# A helical minibinder against 5-hydroxyisourate hydrolase

The surface covered by the binder consisted of several strands and their neighbouring loops, with exposed hydrophobic side chains among polar groups. It belonged to 5-hydroxyisourate hydrolase from Pseudomonadota.

Target sequence: MAVLTSHLLNGVDGSHAGHVGITLEQIDDDGTRRPVLDTRTDAGGRLSAEVEVDGAGSYEMVIASGDYFNDFDLPEAGVQFLTEIVIRFRMPDPAGRYHIPVIMAPHNFSCWWGN

Starting binder, 75 residues: SKEELVARHKKLAQNFIKQIEQYPEKFKDEKKGAKDLLVNQIRAVKNLPEEDIEQLPGVALQVLEQFKAQVKAKQ

This is the structural model for those sequences.
């Protein structure tokens, strides 16, 4: 089992982005997608999950940032450019630890490999 | 200490913002994009765990280097 972790931060004010929707799908060599995870960050903006992984497969994490920022006091309609954040990566060690912190905003984001 | 790592990153990112600001106004869109990312980092850094902060100066450097590459591609 691999351990996948993340920490979502609100780049607008620096706070933790709690209760944000996160999905993970495995993408097979033939393009078939298999759901792996469908959850939300906790109140501290964290995700921690044990996942069964194929070391040769690709994975796609989708962060529902648009829904999170809907209630934020943003400028006029059309300002929220990003509806979601999609990160595609591999987990080559099926027993590895993978940490992906994300600083997100309505129109940009940064992510990097933590571990 | 975590406080030292936060202060180091903020100083570095602020320096990168100053460097970006010195570029001509014709690059204002590229400047805004890079500066926004660095400002987001400055606002969030104290709430990251220590091990993630240790990596953040490298992420900030990548923002600056990607900005410089965008500028070079338009010359």
């Amino acid at each position: 089992m691999a351990v996948l972790t993340s920490h979502l931060l609100n780049g607008v004010d620096g706070s933790h982005a709690g209760h944000v929707g996160i999905t993970l799908e495995q993408i097979d060599d033939d393009g078939t997608r298999r759901p792996v995870l469908d959850t939300r960050t906790d109140a501290g903006g964290r995700l921690s999950a044990e996942v069964e992984v194929d070391g040769a497969g690709s994975y796609e994490m989708v962060i529902a940032s648009g829904d999170y920022f809907n209630d934020f006091d943003l400028p006029e309609a059309g300002v929220q450019f990003l509806t979601e954040i999609v990160i595609r990566f591999r987990m080559p060690d099926p027993a590895g630890r993978y940490h992906i912190p994300v600083i997100m905003a309505p129109h940009n984001f940064s992510c990097w490999w933590g571990n | 200490s975590k406080e030292e790592l936060v202060a180091r990153h903020k100083k570095l990112a602020q320096n990168f913002i100053k460097q970006i600001e010195q570029y001509p106004e014709k690059f204002k869109d590229e400047k805004k994009g890079a500066k926004d990312l660095l400002v987001n980092q400055i606002r969030a850094v104290k709430n990251l765990p220590e091990e993630d902060i240790e990596q953040l100066p490298g992420v900030a450097l990548q923002v600056l280097e990607q900005f410089k590459a965008q500028v070079k591609a338009k010359q």

Every structure and effect described here came from computation, not measurement. Each candidate was built on, and compared with, the best design so far, called the template. Swaps always refer to the binder, which met the target through helix 2, helix 3 and the loop between them.

## Helix 2 and its neighbours

The first candidate, N40L with R43S in helix 2, was predicted to bind much more weakly. N40 had rested against target G11 and hydrogen-bonded to target N108, while R43 had bonded to the backbone of target V12. Leucine has no polar side-chain group and serine has little reach, so both bonds were plausibly at risk, but the candidate could not be placed reliably.

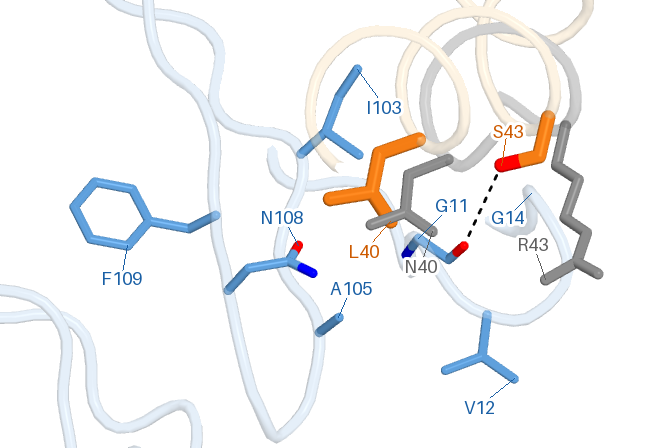
N40L and R43S near target G11, V12 and N108, with old side chains gray, new ones orange and target residues blue. The close-ups each come from a single predicted structure, whose polar contacts are dashed; a bond that most other predictions lack is treated as absent in the text.

With N40H and, in helix 3, Q55T, predicted affinity fell sharply. Q55 had lain against target W112 and G114, bonding to the latter's backbone. Threonine may have been too short for that, or histidine too bulky beside target G11. The modelled complex was too uncertain to say.

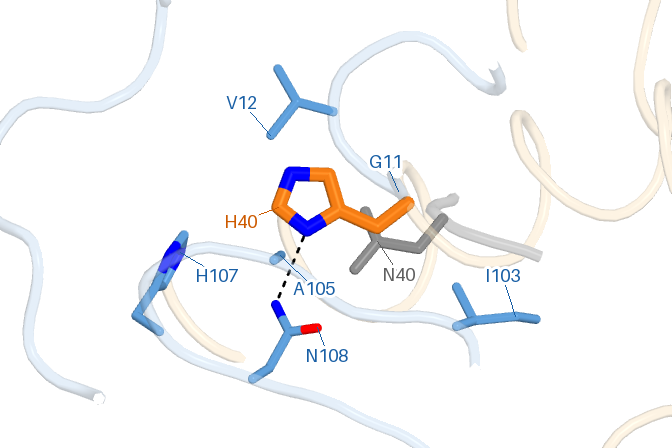
N40H near target G11, A105 and N108.

Q41R with R43H was predicted to be very harmful. Q41, also in helix 2, had touched target I103, an uninviting neighbour for a charge, and histidine lacks the reach of the arginine at 43. Either might have mattered, as no dependable binding arrangement emerged.

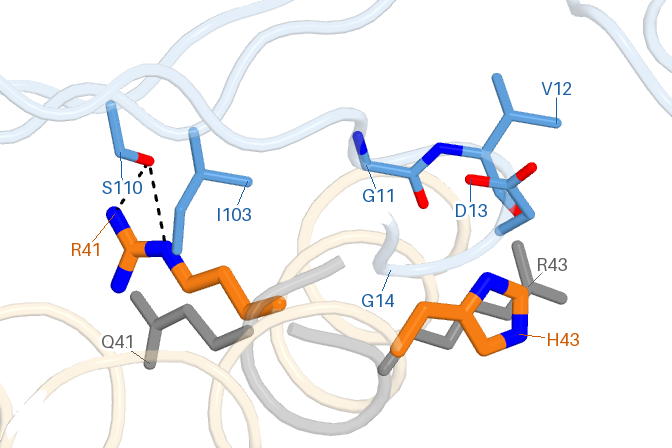
R43H and Q41R near target V12, D13 and I103.

The candidate carrying L37H in helix 2 and L56Y in helix 3 was predicted to bind more weakly. H37 kept leucine's contact with target N108 and added a hydrogen bond to target S110, while Y56 still met target W112. Elsewhere, binder N40 and Q41 gained bonds to the target's G11 backbone and S110, and binder D52 settled against target H99. Binder N47 lost its contact with target H16, but the contacts did not clearly explain the decline.

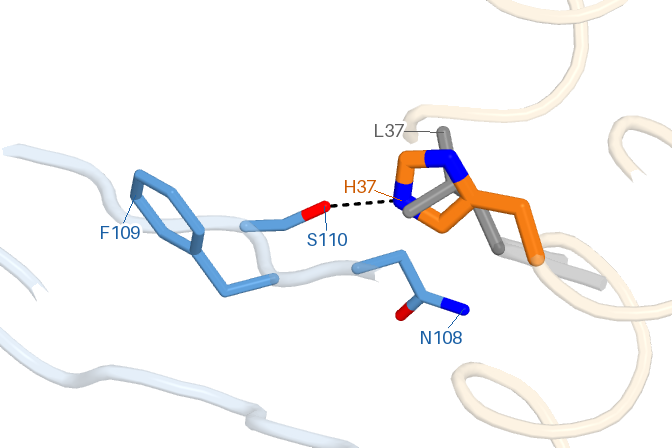
L37H beside target N108, F109 and S110.

Predicted affinity also fell with Q22K in helix 1 and L37Q. Q22 had made no lasting target contact, so suspicion rested on replacing the leucine against target N108. That remained an inference, since the swaps came together and the candidate's placement was unclear.

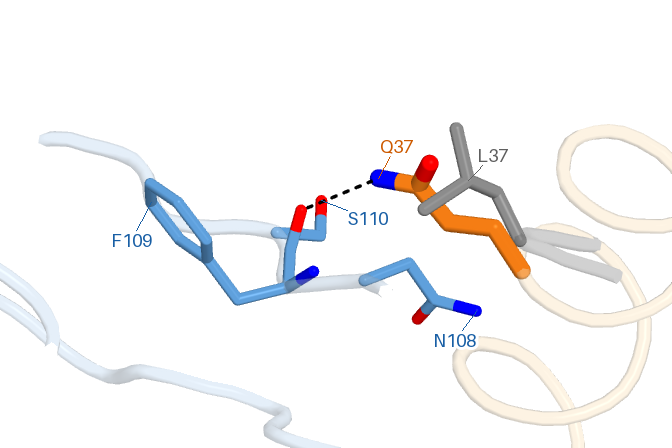
L37Q near target N108 and S110.

L37I with R43G was predicted to weaken binding greatly. Isoleucine kept position 37 hydrophobic but changed the shape offered to target N108. Glycine removed the side chain that had reached target V12, and it tends to destabilize helices. No trustworthy complex was available to test either explanation.

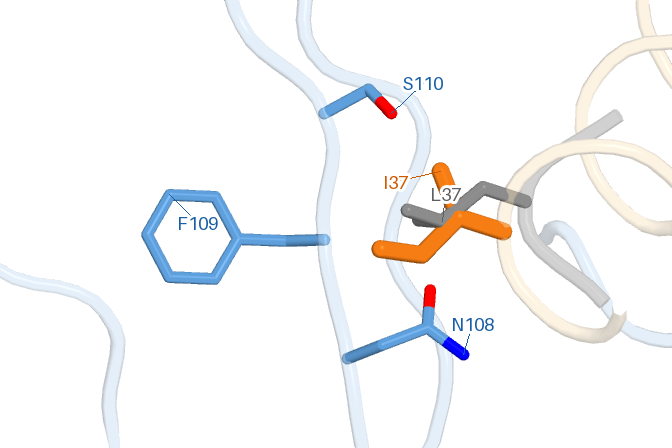
L37I beside target N108, F109 and S110.

Next came D36Q in helix 2 and L56V, and predicted affinity dropped steeply. D36 had hydrogen-bonded to target H107, and L56 had leaned on target W112. Losing the acid or shortening the hydrophobic side chain could have cost something, though the model left the binder's position unresolved.

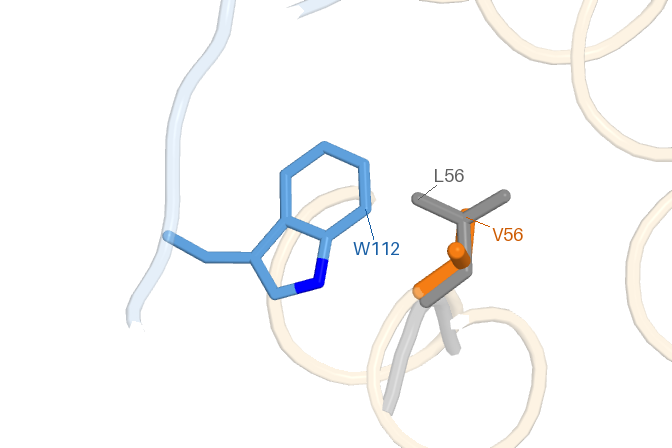
L56V next to target W112.

L37Y with Q41E was predicted to be highly harmful. These swaps put a large ring where leucine had met target N108, and a negative charge where glutamine had met target I103. Crowding and a poorly hydrated charge were possible causes, but the new contacts could not be established.

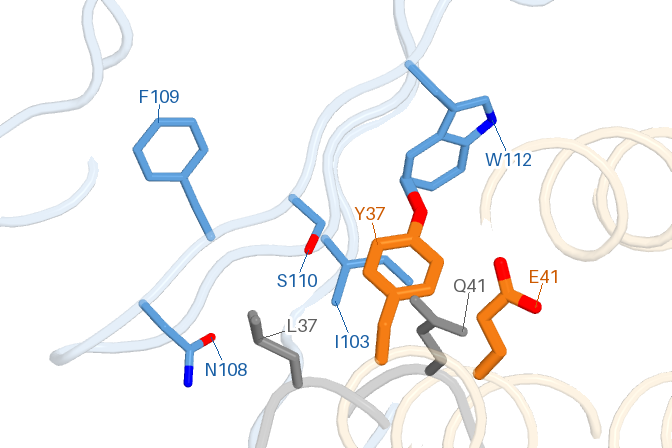
L37Y and Q41E near target I103, N108 and S110.

The candidate with H9F in helix 1 and N40S was predicted to bind more tightly. Binder position 9 had no persistent target contact before or after. S40 gave up asparagine's bond to target N108, but stayed against target G11 and bonded to its backbone, while binder Q41 gained a bond to target S110. A small hydroxyl may have suited this close approach, although phenylalanine could have helped through the binder's own fold. Both swaps entered the template.

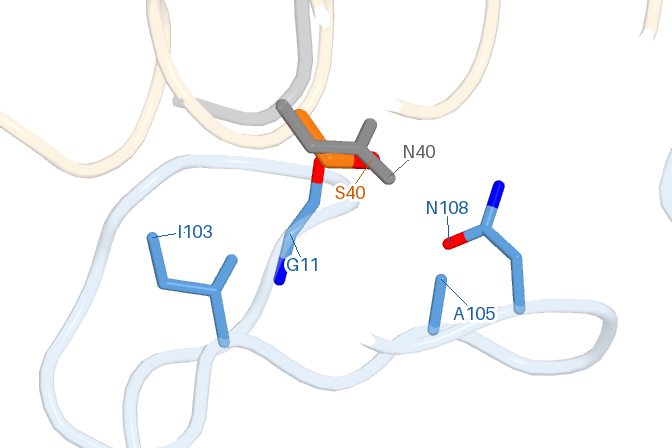
N40S near target G11 and N108.

## The connecting loop and its flanks

Against this new template, N47Y in helix 2 with V59L in helix 3 was predicted to bind far more weakly. N47 had bonded to the backbone of target G14 and touched target H16, while V59 had met target W112. Both replacements were larger and may have crowded these sites, but the modelled placement was unreliable.

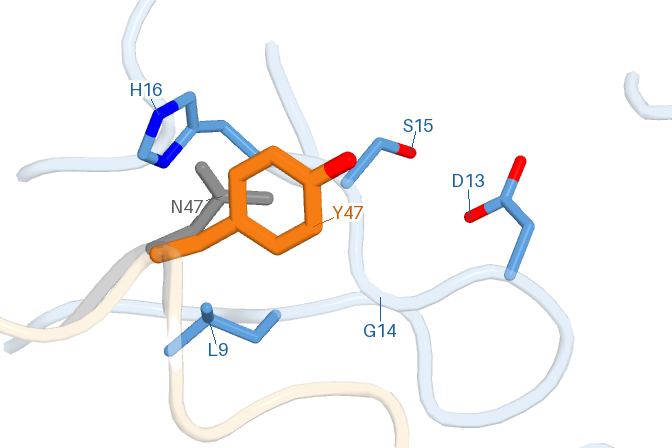
N47Y near target G14, S15 and H16.

Predicted affinity fell a long way with D36W and the loop swap L48F. Tryptophan removed the acid that had bonded to target H107 in the starting design. Phenylalanine enlarged a leucine nestled against target L9 and W112. Added bulk was a possible culprit, with no convincing complex to confirm it.

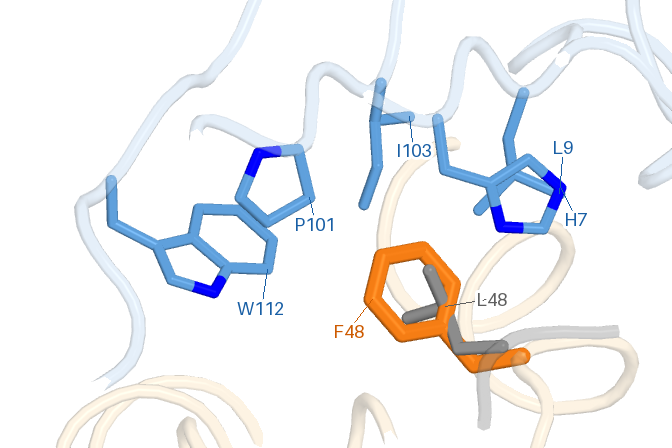
L48F among target L9, I103 and W112.

Two loop swaps, P24S and P49D, were predicted to be very helpful. Position 24 made no sustained target contact as either residue. P49 had only grazed target H7, whereas D49 formed a salt bridge with target R46. That charge pairing was the likeliest source of the gain, though replacing either proline might also have relaxed the backbone. Both swaps were carried into the template.

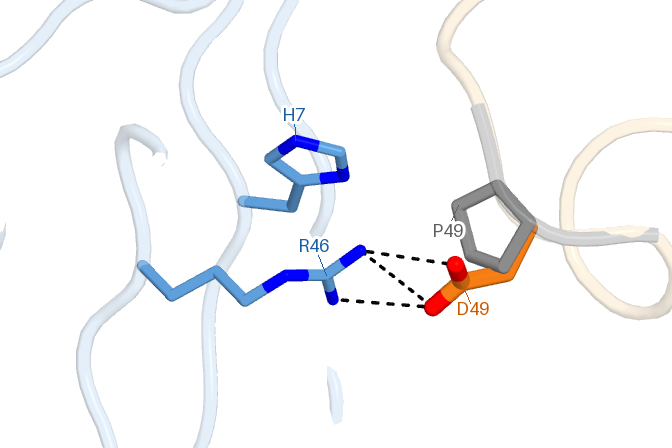
P49D near target H7 and R46.

On that template, R43M with L48F lowered predicted affinity. M43 touched target D13 but lost arginine's bond to the target V12 backbone. F48 kept leucine's partners and also reached target H7, P101 and I103. Binder N47 gained contact with target L9, and binder Q55 a bond to target W112. The broader contact apparently failed to offset the lost bond, or the ring itself fitted poorly.

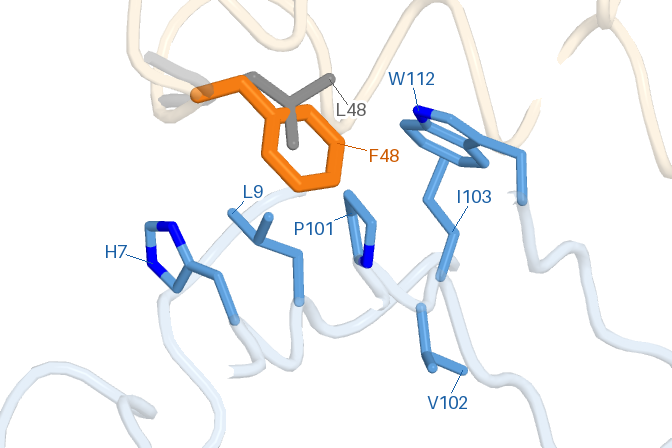
L48F among target H7, L9, P101, I103 and W112.

## Across helices 2 and 3

The candidate combining Q41H with D52T in helix 3 was predicted to bind much more weakly. H41 preserved the contact with target I103 and the bond to target S110, and also touched target W112. T52 stayed against target P101 and reached W112 too, but lost aspartate's bond to target H99. Binder Q55 gained a bond to that tryptophan, while binder L48 lost contact with it. The missing H99 bond or the rearrangement around the ring could have been responsible.

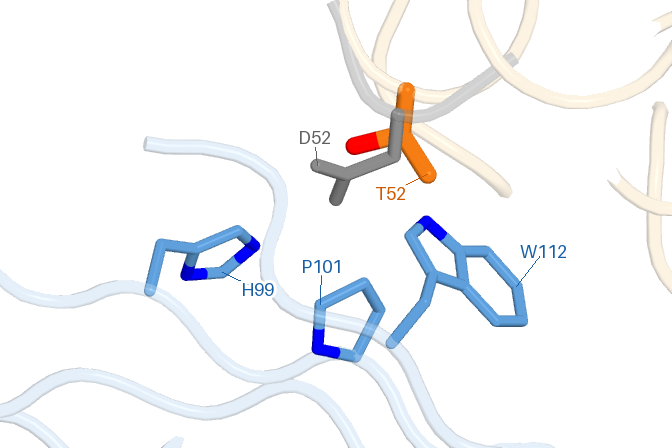
D52T near target H99, P101 and W112.

R43L with N47Y brought a large fall in predicted affinity. Both original residues had bonded to the backbone of one target loop, at V12 and G14. Leucine's side chain cannot do so, and tyrosine holds its hydroxyl much farther out. Those bonds may have been lost, although the binding geometry remained uncertain.

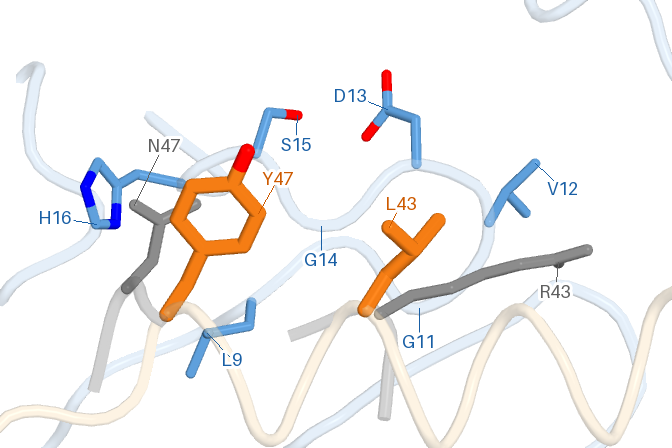
N47Y and R43L along the target loop from G11 to H16.

S40H with V59Y was predicted to do considerable harm. H40 touched target G11 and A105 and bonded to target N108, but gave up serine's bond to the G11 backbone. Y59 still met target W112, while binder Q55 no longer lay against it. Histidine at 40 had now appeared in two weaker candidates, consistent with a preference for something small, though it was never tested alone.

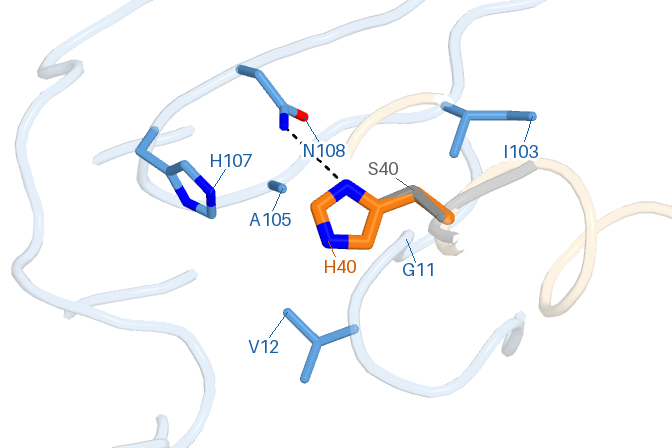
S40H near target G11, A105 and N108.

For L48K with V59A, predicted affinity was far lower. Lysine brought a charge to where leucine had met target L9 and W112, and alanine trimmed another side chain touching W112. Poorer hydrophobic cover was a reasonable inference, but this candidate could not be positioned with confidence.

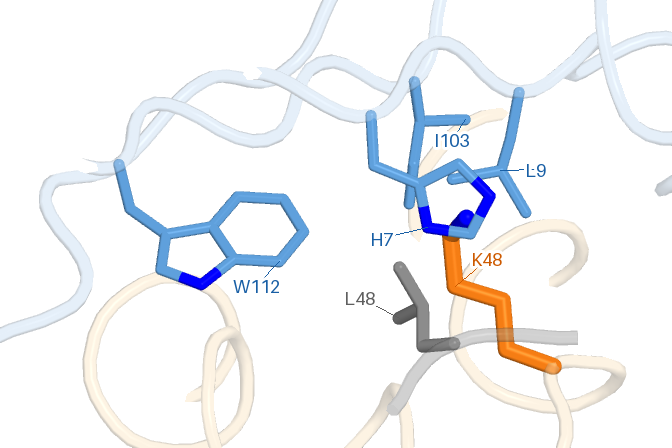
L48K near target L9 and W112, with the variant laid onto the earlier design's pose.

## The interface as a whole

The best design carried H9F, P24S, N40S and P49D. Its interface was modelled with confidence, and it was predicted to bind much more tightly than the starting binder.

Final binder: SKEELVARFKKLAQNFIKQIEQYSEKFKDEKKGAKDLLVSQIRAVKNLDEEDIEQLPGVALQVLEQFKAQVKAKQ

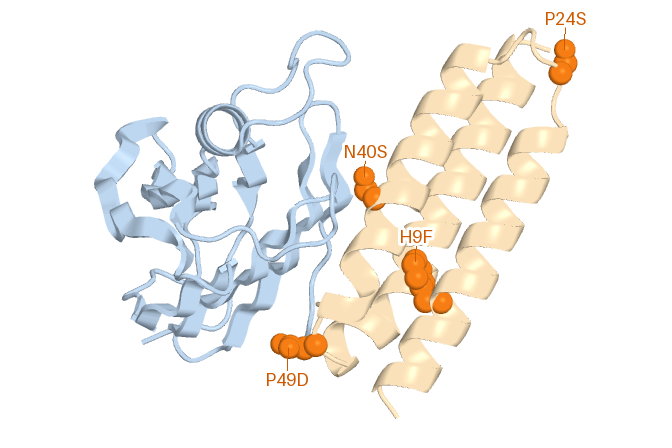
The whole final complex, with the target pale blue, the binder pale orange and side chains that differ from the start as orange spheres.

Because swaps came in pairs, preferences at single positions remained inferences. The predictions favored modest hydrophobic side chains over the target's L9, I103 and W112, supplied by binder A44, L48, L56 and V59, with binder L37 against target N108.

Around that centre, they favored well-placed polar groups. Along the target loop, these were a small hydroxyl at binder 40 for the G11 backbone, a long donor at 43 for the V12 backbone and a compact amide at 47 for the G14 backbone. Binder glutamines 41 and 55 bonded to target S110 and the target W113 backbone, respectively, while acids at binder 49 and 52 paired with target R46 and H99.

The changes to avoid, by these predictions, were new aromatic bulk at the interface, new charges against the hydrophobic centre, shorter side chains around target W112 and the removal of groups that reached the target's backbone.